Changing a nanobody against a DinI family protein

The target is a DinI family protein from Enterobacterales: MPKPFVRVSVDRERQLPILQIFSLARTMNERLRAAIPDVETVISITGRDDISIQDRTPYEVTVIEAICREIWQWPER

The starting nanobody, numbered sequentially and not by an antibody scheme, is: QVQLQESGGGVVGPGGSLRLACAFSGRGVIVLAMAWFRQTPGEERDFVAAIPWSDGKTSYGDFVEGRFTITRDNAKNTVNLQMNFLKPEDTADYYCAAFTDVNGGDLKDYWGQGTQVTVSS

Modelled complex:
Amino acid sequence: MPKPFVRVSVDRERQLPILQIFSLARTMNERLRAAIPDVETVISITGRDDISIQDRTPYEVTVIEAICREIWQWPER
Amino acid sequence: QVQLQESGGGVVGPGGSLRLACAFSGRGVIVLAMAWFRQTPGEERDFVAAIPWSDGKTSYGDFVEGRFTITRDNAKNTVNLQMNFLKPEDTADYYCAAFTDVNGGDLKDYWGQGTQVTVSS
Repeated sequence: MPKPFVRVSVDRERQLPILQIFSLARTMNERLRAAIPDVETVISITGRDDISIQDRTPYEVTVIEAICREIWQWPER
Repeated sequence: QVQLQESGGGVVGPGGSLRLACAFSGRGVIVLAMAWFRQTPGEERDFVAAIPWSDGKTSYGDFVEGRFTITRDNAKNTVNLQMNFLKPEDTADYYCAAFTDVNGGDLKDYWGQGTQVTVSS
């Protein structure tokens, strides 16, 4: 499997309805592909909010993180 | 292998009814919800109806206005869409989607190839 991809982990404690999670994920994938056409994404329900990005340039990382945080409305650390 | 199979599309007059069916199959994949979307050429897909496997609380797009009903058969991972009082604006390709959990938490959606519904006056 190609290494360049984005994993977005969603904290199960947010208790988001599953259909809302899939809706947000679809919007995210559309926005990311519009900016970076070869991006591949995986959404996971885990114990924390996280964005893990592999094999991308620093500029691409910045763009990906900005889009993901906007869509998932994660607070800044 | 994962498969989504849609059926029940066709041609009907205004005010008519159709019943769409969709079945999901696949080993090692847990269905979390199933849904129907529709699309006309040149437009984005519109949400029609969805039913989560957890609590069964259905939701519908605003344009449905009580005319469609989504139901599920938990034993078969199957949903049906009963469509009543069909209007010409309901003409579209109708797509079934399955929202799933693969590998214990990784989420993946699967989509059918669509079934055409045509409401002609």

All structures and changes in binding described here are predictions of a computational model, not experimental observations.

When L32R+F99T+D106M is introduced into the starting design, predicted binding is essentially unchanged. In CDR1, R32 loses the contact leucine made with target I18. In CDR3, T99 gives up target F22 but stays against L19 and hydrogen-bonds to its backbone, while M106 loses the aspartate's contacts, including a salt bridge to target R7. The nanobody docks differently, which may offset these losses. The starting design remains the current lead.

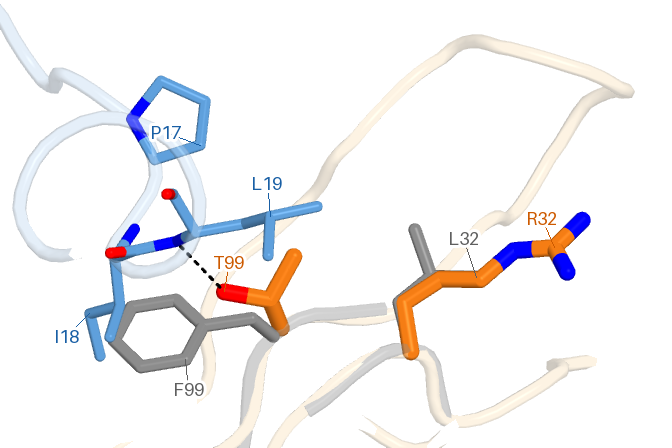
F99T and L32R near target P17, I18 and L19, with the old binder overlaid on the new pose; old side chains are gray, new ones orange and target residues blue. In every panel, a dashed line is a polar contact in that particular model; only those that persist from model to model count as bonds in the text.

Here A33F+D106Q is examined. Predicted binding is greatly diminished, and no reliable docking emerges. Phenylalanine may be too bulky where binder A33 meets target L19, and glutamine lacks the charge that pairs binder D106 with target R7. Either change could be responsible.

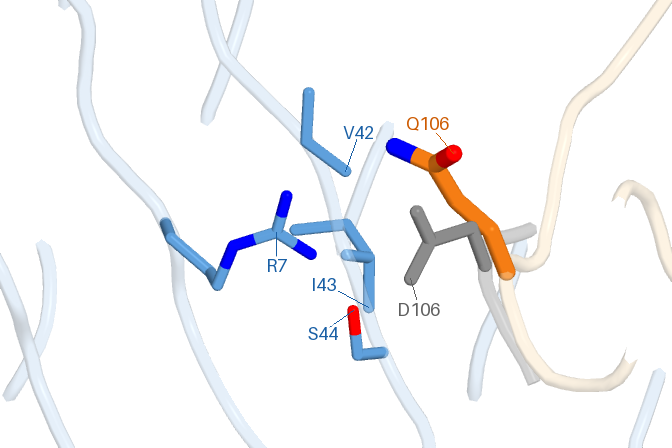
D106Q overlaid on the earlier pose, near target R7, V42, I43 and S44.

The P52Y+N103G variant is expected to bind more tightly than the current lead. In CDR2, proline touched target L19, whereas the larger tyrosine covers both I18 and L19, hydrophobic neighbors on a helix. Binder L107 also reaches target I18, although binder A33 and A50 leave L19 and W111 leaves target R26. Binder position 103 makes no lasting contact before or after, so tyrosine is the more obvious contributor, but glycine could help by relaxing CDR3. Both changes are carried forward.

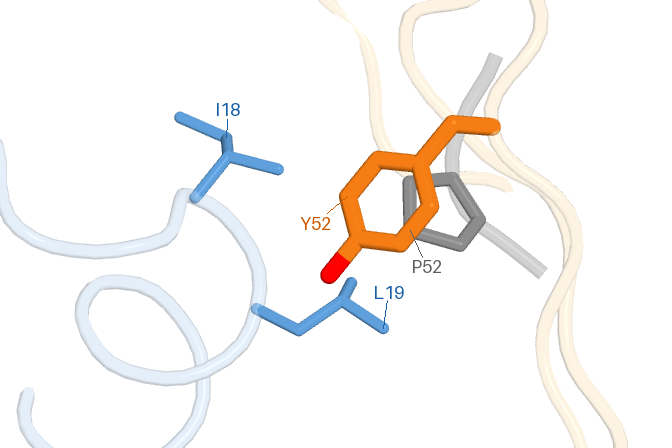
P52Y beside target I18 and L19.

With T100S+D106N+D109N in the current lead, modelled binding is severely weakened and the nanobody's placement becomes uncertain. Binder T100 only grazed target F22, while D109 rested against it. Asparagine keeps roughly the shape of aspartate without its charge, so loss of the salt bridge from binder D106 to target R7 is a plausible, though unisolated, cause.

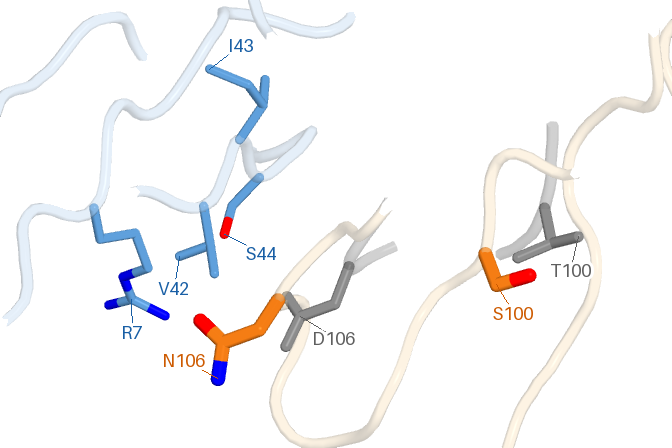
D106N and T100S, with target R7, V42, I43 and S44.

Next comes L32E+Y52L+D109L, which sharply reduces predicted binding and leaves no dependable complex. In the current lead, binder L32 and Y52 share target I18, and D109 lies against target F22. A charge beside I18 and the loss of the tyrosine ring could both spoil hydrophobic packing, but the result cannot be assigned to any one change.

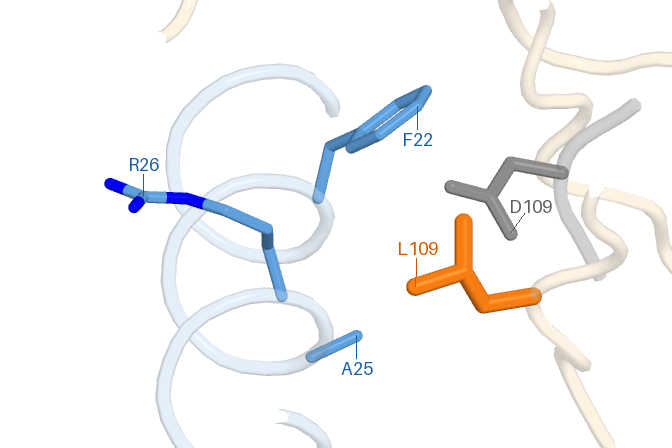
D109L near target F22, A25 and R26.

The Y52K+T100N+G105H variant is predicted to bind less tightly than the current lead. Binder K52 retains target I18 but not L19. Binder H105 keeps the main-chain hydrogen bond to target I45, which needs no particular side chain. The pose shifts, and despite some new contacts, binder F99 loses target L19 and binder L107 loses target I18 and F22. Poorer coverage of the helix may explain the decline.

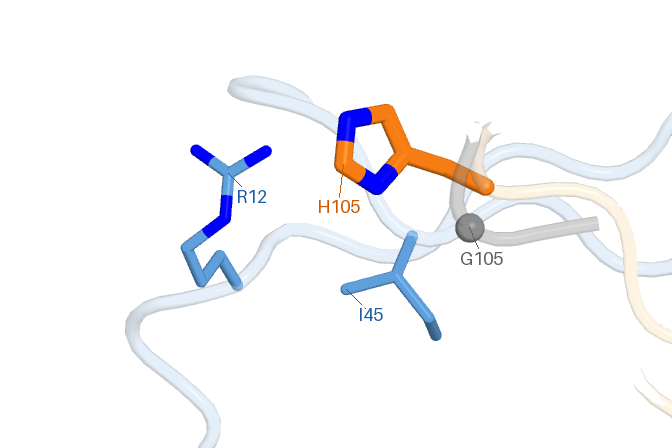
G105H near target R12 and I45.

When F99H+L107I+D109R is introduced, computed binding falls steeply, with no well-defined docking. All three original residues touched target F22, and binder L107 also joined target I43 through a backbone hydrogen bond. Histidine and arginine may suit this nonpolar patch poorly, and isoleucine, branched close to the backbone, may fit differently from leucine.

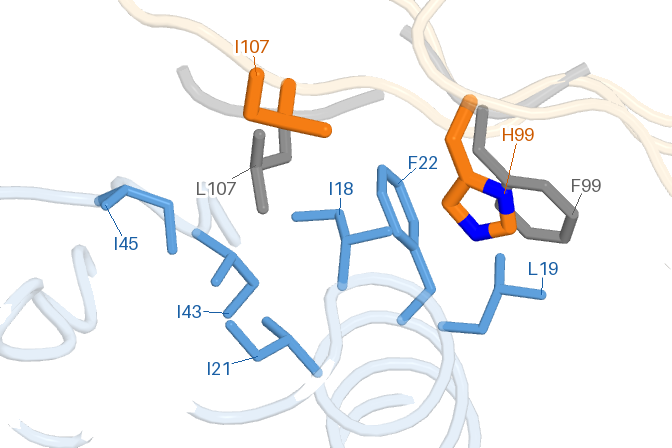
L107I and F99H overlaid on the earlier pose, with target I18, L19, I21, F22, I43 and I45.

Here Y52F+G104K+G105L is examined. Predicted binding is much diminished, and the new contacts cannot be read reliably. The binder's glycines lay by target I45, with G105 bonded to its backbone. Larger residues may crowd that strand or restrict the loop, although removal of the hydroxyl from binder Y52 cannot be excluded as a cause.

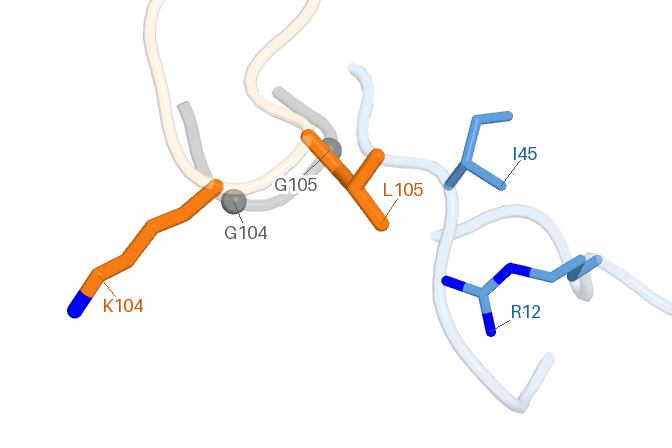
G105L and G104K overlaid on the earlier pose, near target R12 and I45.

The L32Y+V102I+D109L variant is expected to bind more tightly than the current lead. Where aspartate met only target F22, binder L109 spans F22, A25 and R26, suggesting that a nonpolar side chain suits this helix face. Binder Y32 and I102 only brush the target. The pose shifts, bringing binder A33 and A35 onto target F22, while binder Y52 and F99 leave target L19 and G105 loses its bond to target I45. D109L also appeared in a much poorer variant, so the accompanying changes matter. All three changes are kept.

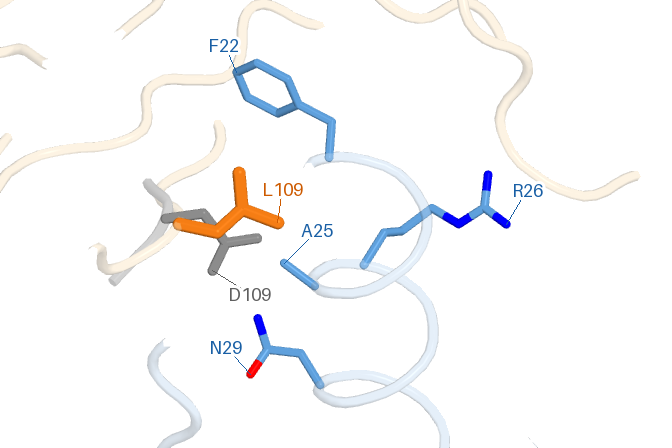
D109L with target F22, A25, R26 and N29, the old binder overlaid on the new pose.

When F99L alone is introduced into the current lead, predicted binding improves. The binder's phenylalanine touched target I21, F22, A25 and I43, whereas leucine keeps just F22. The gain belongs to this change, yet the contacts do not explain it; perhaps the smaller side chain fits with less strain. This variant becomes the current lead.

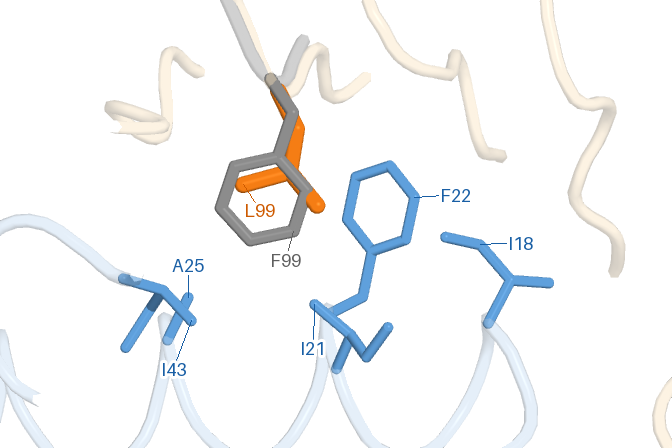
F99L among target I18, I21, F22, A25 and I43.

Next is A33G+Y52R+I102L, which leaves modelled binding about the same. Binder G33 surrenders alanine's packing against target I18 and F22, R52 maintains contact with I18, and L102 still skims target V42. New contacts from binder Y32, F37 and S59 to target I21, R26 and L19, respectively, may balance the loss. The changes are not kept.

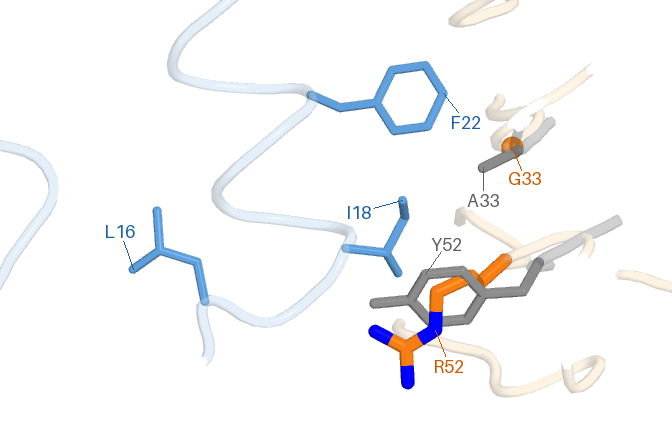
Y52R and A33G near target L16, I18 and F22.

The A97R+D106Y+L107A variant is predicted to bind far less tightly than the current lead, and it finds no convincing position on the target. Arginine puts bulk and charge where binder A97 met target F22. Tyrosine cannot reproduce the salt bridge from binder D106 to target R7, and alanine shortens binder L107 at its backbone pairing with target I43. Each could contribute.

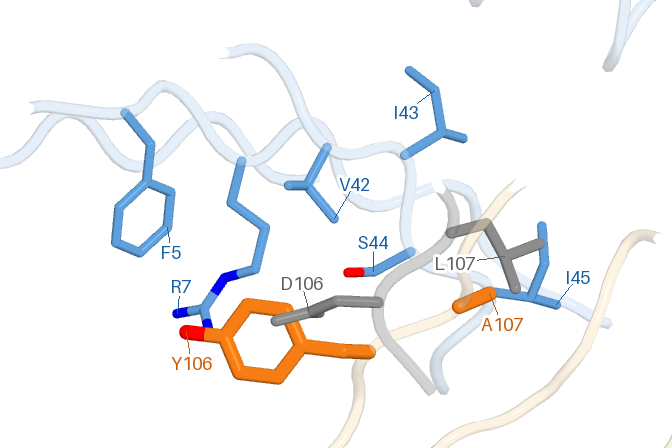
D106Y and L107A with target F5, R7 and V42 through I45.

Introducing S59G+L107Y+L109K greatly weakens computed binding and leaves the docking unresolved. Binder S59 had only glancing contact with target I18 and L19. More suspect are lysine at binder position 109, which brings positive charge toward target R26, and the bulky tyrosine where the binder's backbone meets target I43.

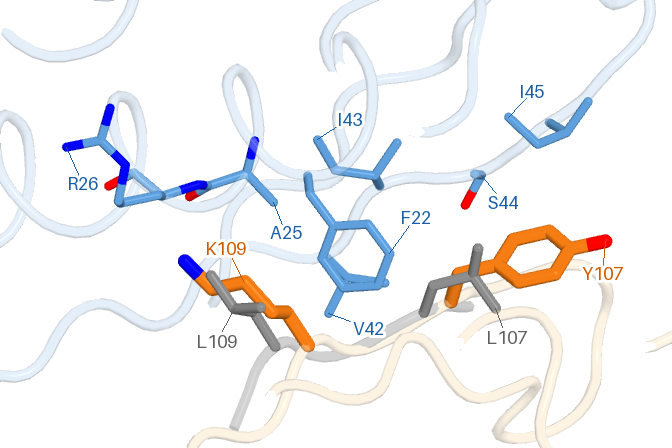
L109K and L107Y with target F22, A25, R26 and V42 through I45.

Here Y32L+M34I+A50L is examined. Predicted binding is strongly diminished. Binder L32 still meets target I18, I34 remains marginal at target F22, and L50 adds target L19 to alanine's contacts. Further packing appears elsewhere, while a backbone hydrogen bond between binder R45 and target R26 disappears. These contacts do not readily explain so large a decline.

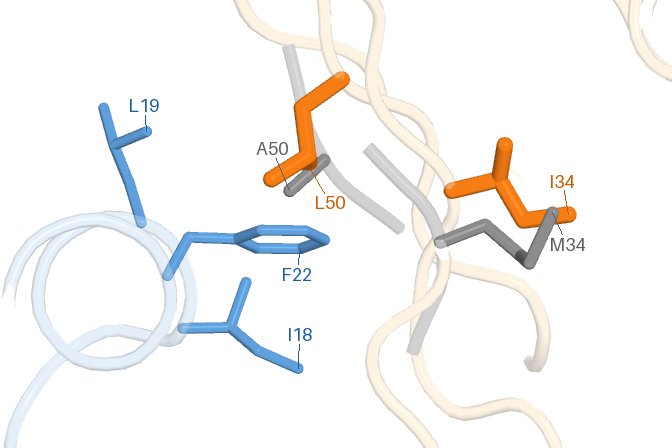
A50L and M34I near target I18, L19 and F22.

The Y32W+Y52L+L107D variant is expected to bind much less tightly than the current lead, with no trustworthy arrangement of the pair. Both binder tyrosines lay against target I18, and their replacements alter that fit. Aspartate at binder position 107 could in principle keep the backbone bond to target I43, but burying its charge there would probably be costly.

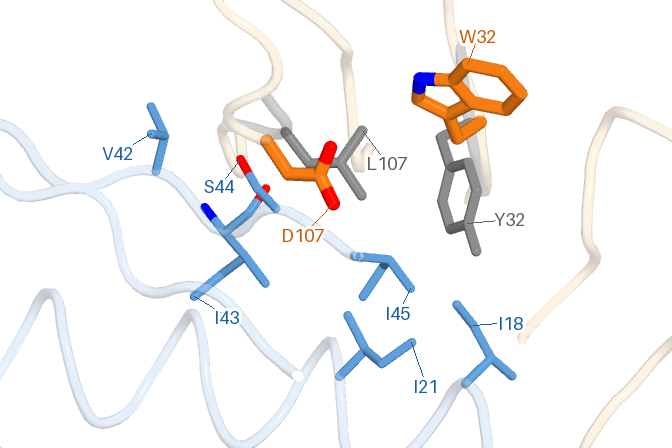
L107D and Y32W overlaid on the earlier pose, with target I18, I21 and V42 through I45.

When S59L+L99P is introduced, predicted binding drops sharply and the binding mode becomes unclear. Proline replaces the leucine resting on target F22, and its constrained backbone may distort CDR3. Leucine at binder position 59 may also crowd target I18 and L19.

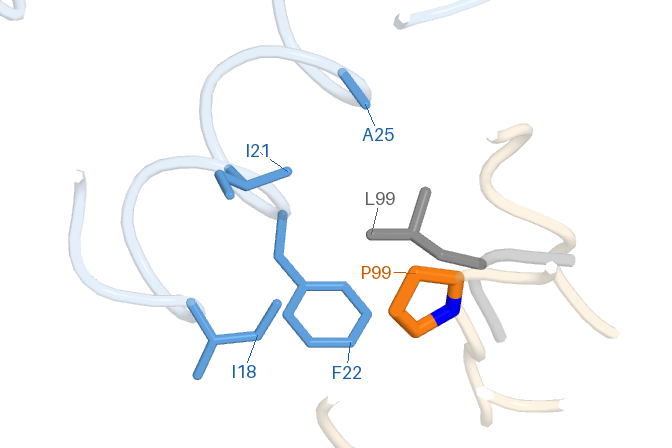
L99P near target I18, I21, F22 and A25.

Here A33G+A97L+T100V is examined. Predicted binding is enhanced. Binder L97 presents a larger hydrophobic side chain to target F22, while G33 withdraws to a light touch and V100, like threonine before it, makes no lasting contact. Binder Y32 gains target I21, and binder F37 moves from target F22 to R26, although binder R45 trades its hydrogen bond with R26 for a close approach of like charges. Redistributing bulk around F22 may help, but no change is isolated. All three are kept.

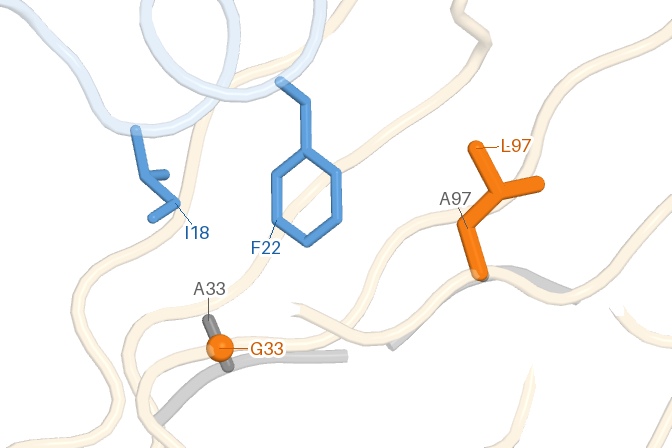
A33G and A97L beside target I18 and F22.

This last variant is the best overall and is predicted to bind far better than the starting design. It carries L32Y+A33G+P52Y+A97L+F99L+T100V+V102I+N103G+D109L, and its sequence is: QVQLQESGGGVVGPGGSLRLACAFSGRGVIVYGMAWFRQTPGEERDFVAAIYWSDGKTSYGDFVEGRFTITRDNAKNTVNLQMNFLKPEDTADYYCLALVDIGGGDLKLYWGQGTQVTVSS

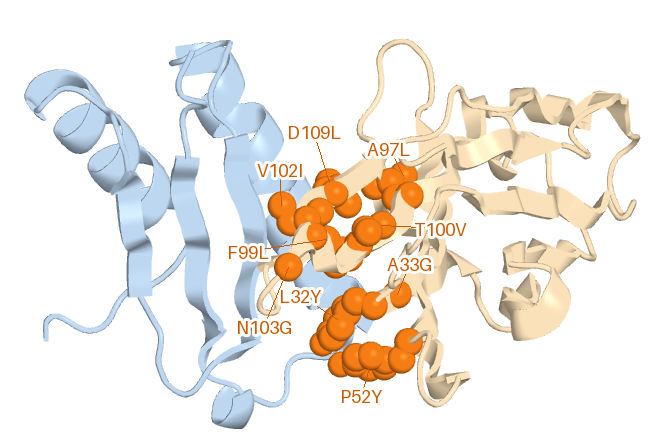
The final complex, with the target pale blue, the binder pale orange and side chains that differ from the start as orange spheres.

The predictions favor a binder that covers the target helix from I18 to R26 with well-fitted hydrophobic side chains. Binder leucines 97, 99 and 109 gather around target F22, supported by A35, F47 and A50. Binder tyrosines 32 and 52 cover target I18, and the framework aromatics F37, F47 and W111 lie against target R26. Among the retained changes, only leucine over phenylalanine at 99 is established on its own.

Along the target's strands, the favored design pairs binder D106 with target R7 and binder K108 with target E40, while binder L107 bonds to the backbone of target I43. The predictions argue against replacing L107 or D106, although all such variants carry other changes and one without D106 holds level in a different pose. They also suggest avoiding positive charge at binder positions 97 and 109, proline at 99, and bulky replacements for A50 or glycines 104 and 105. Added contacts alone do not ensure better predicted binding.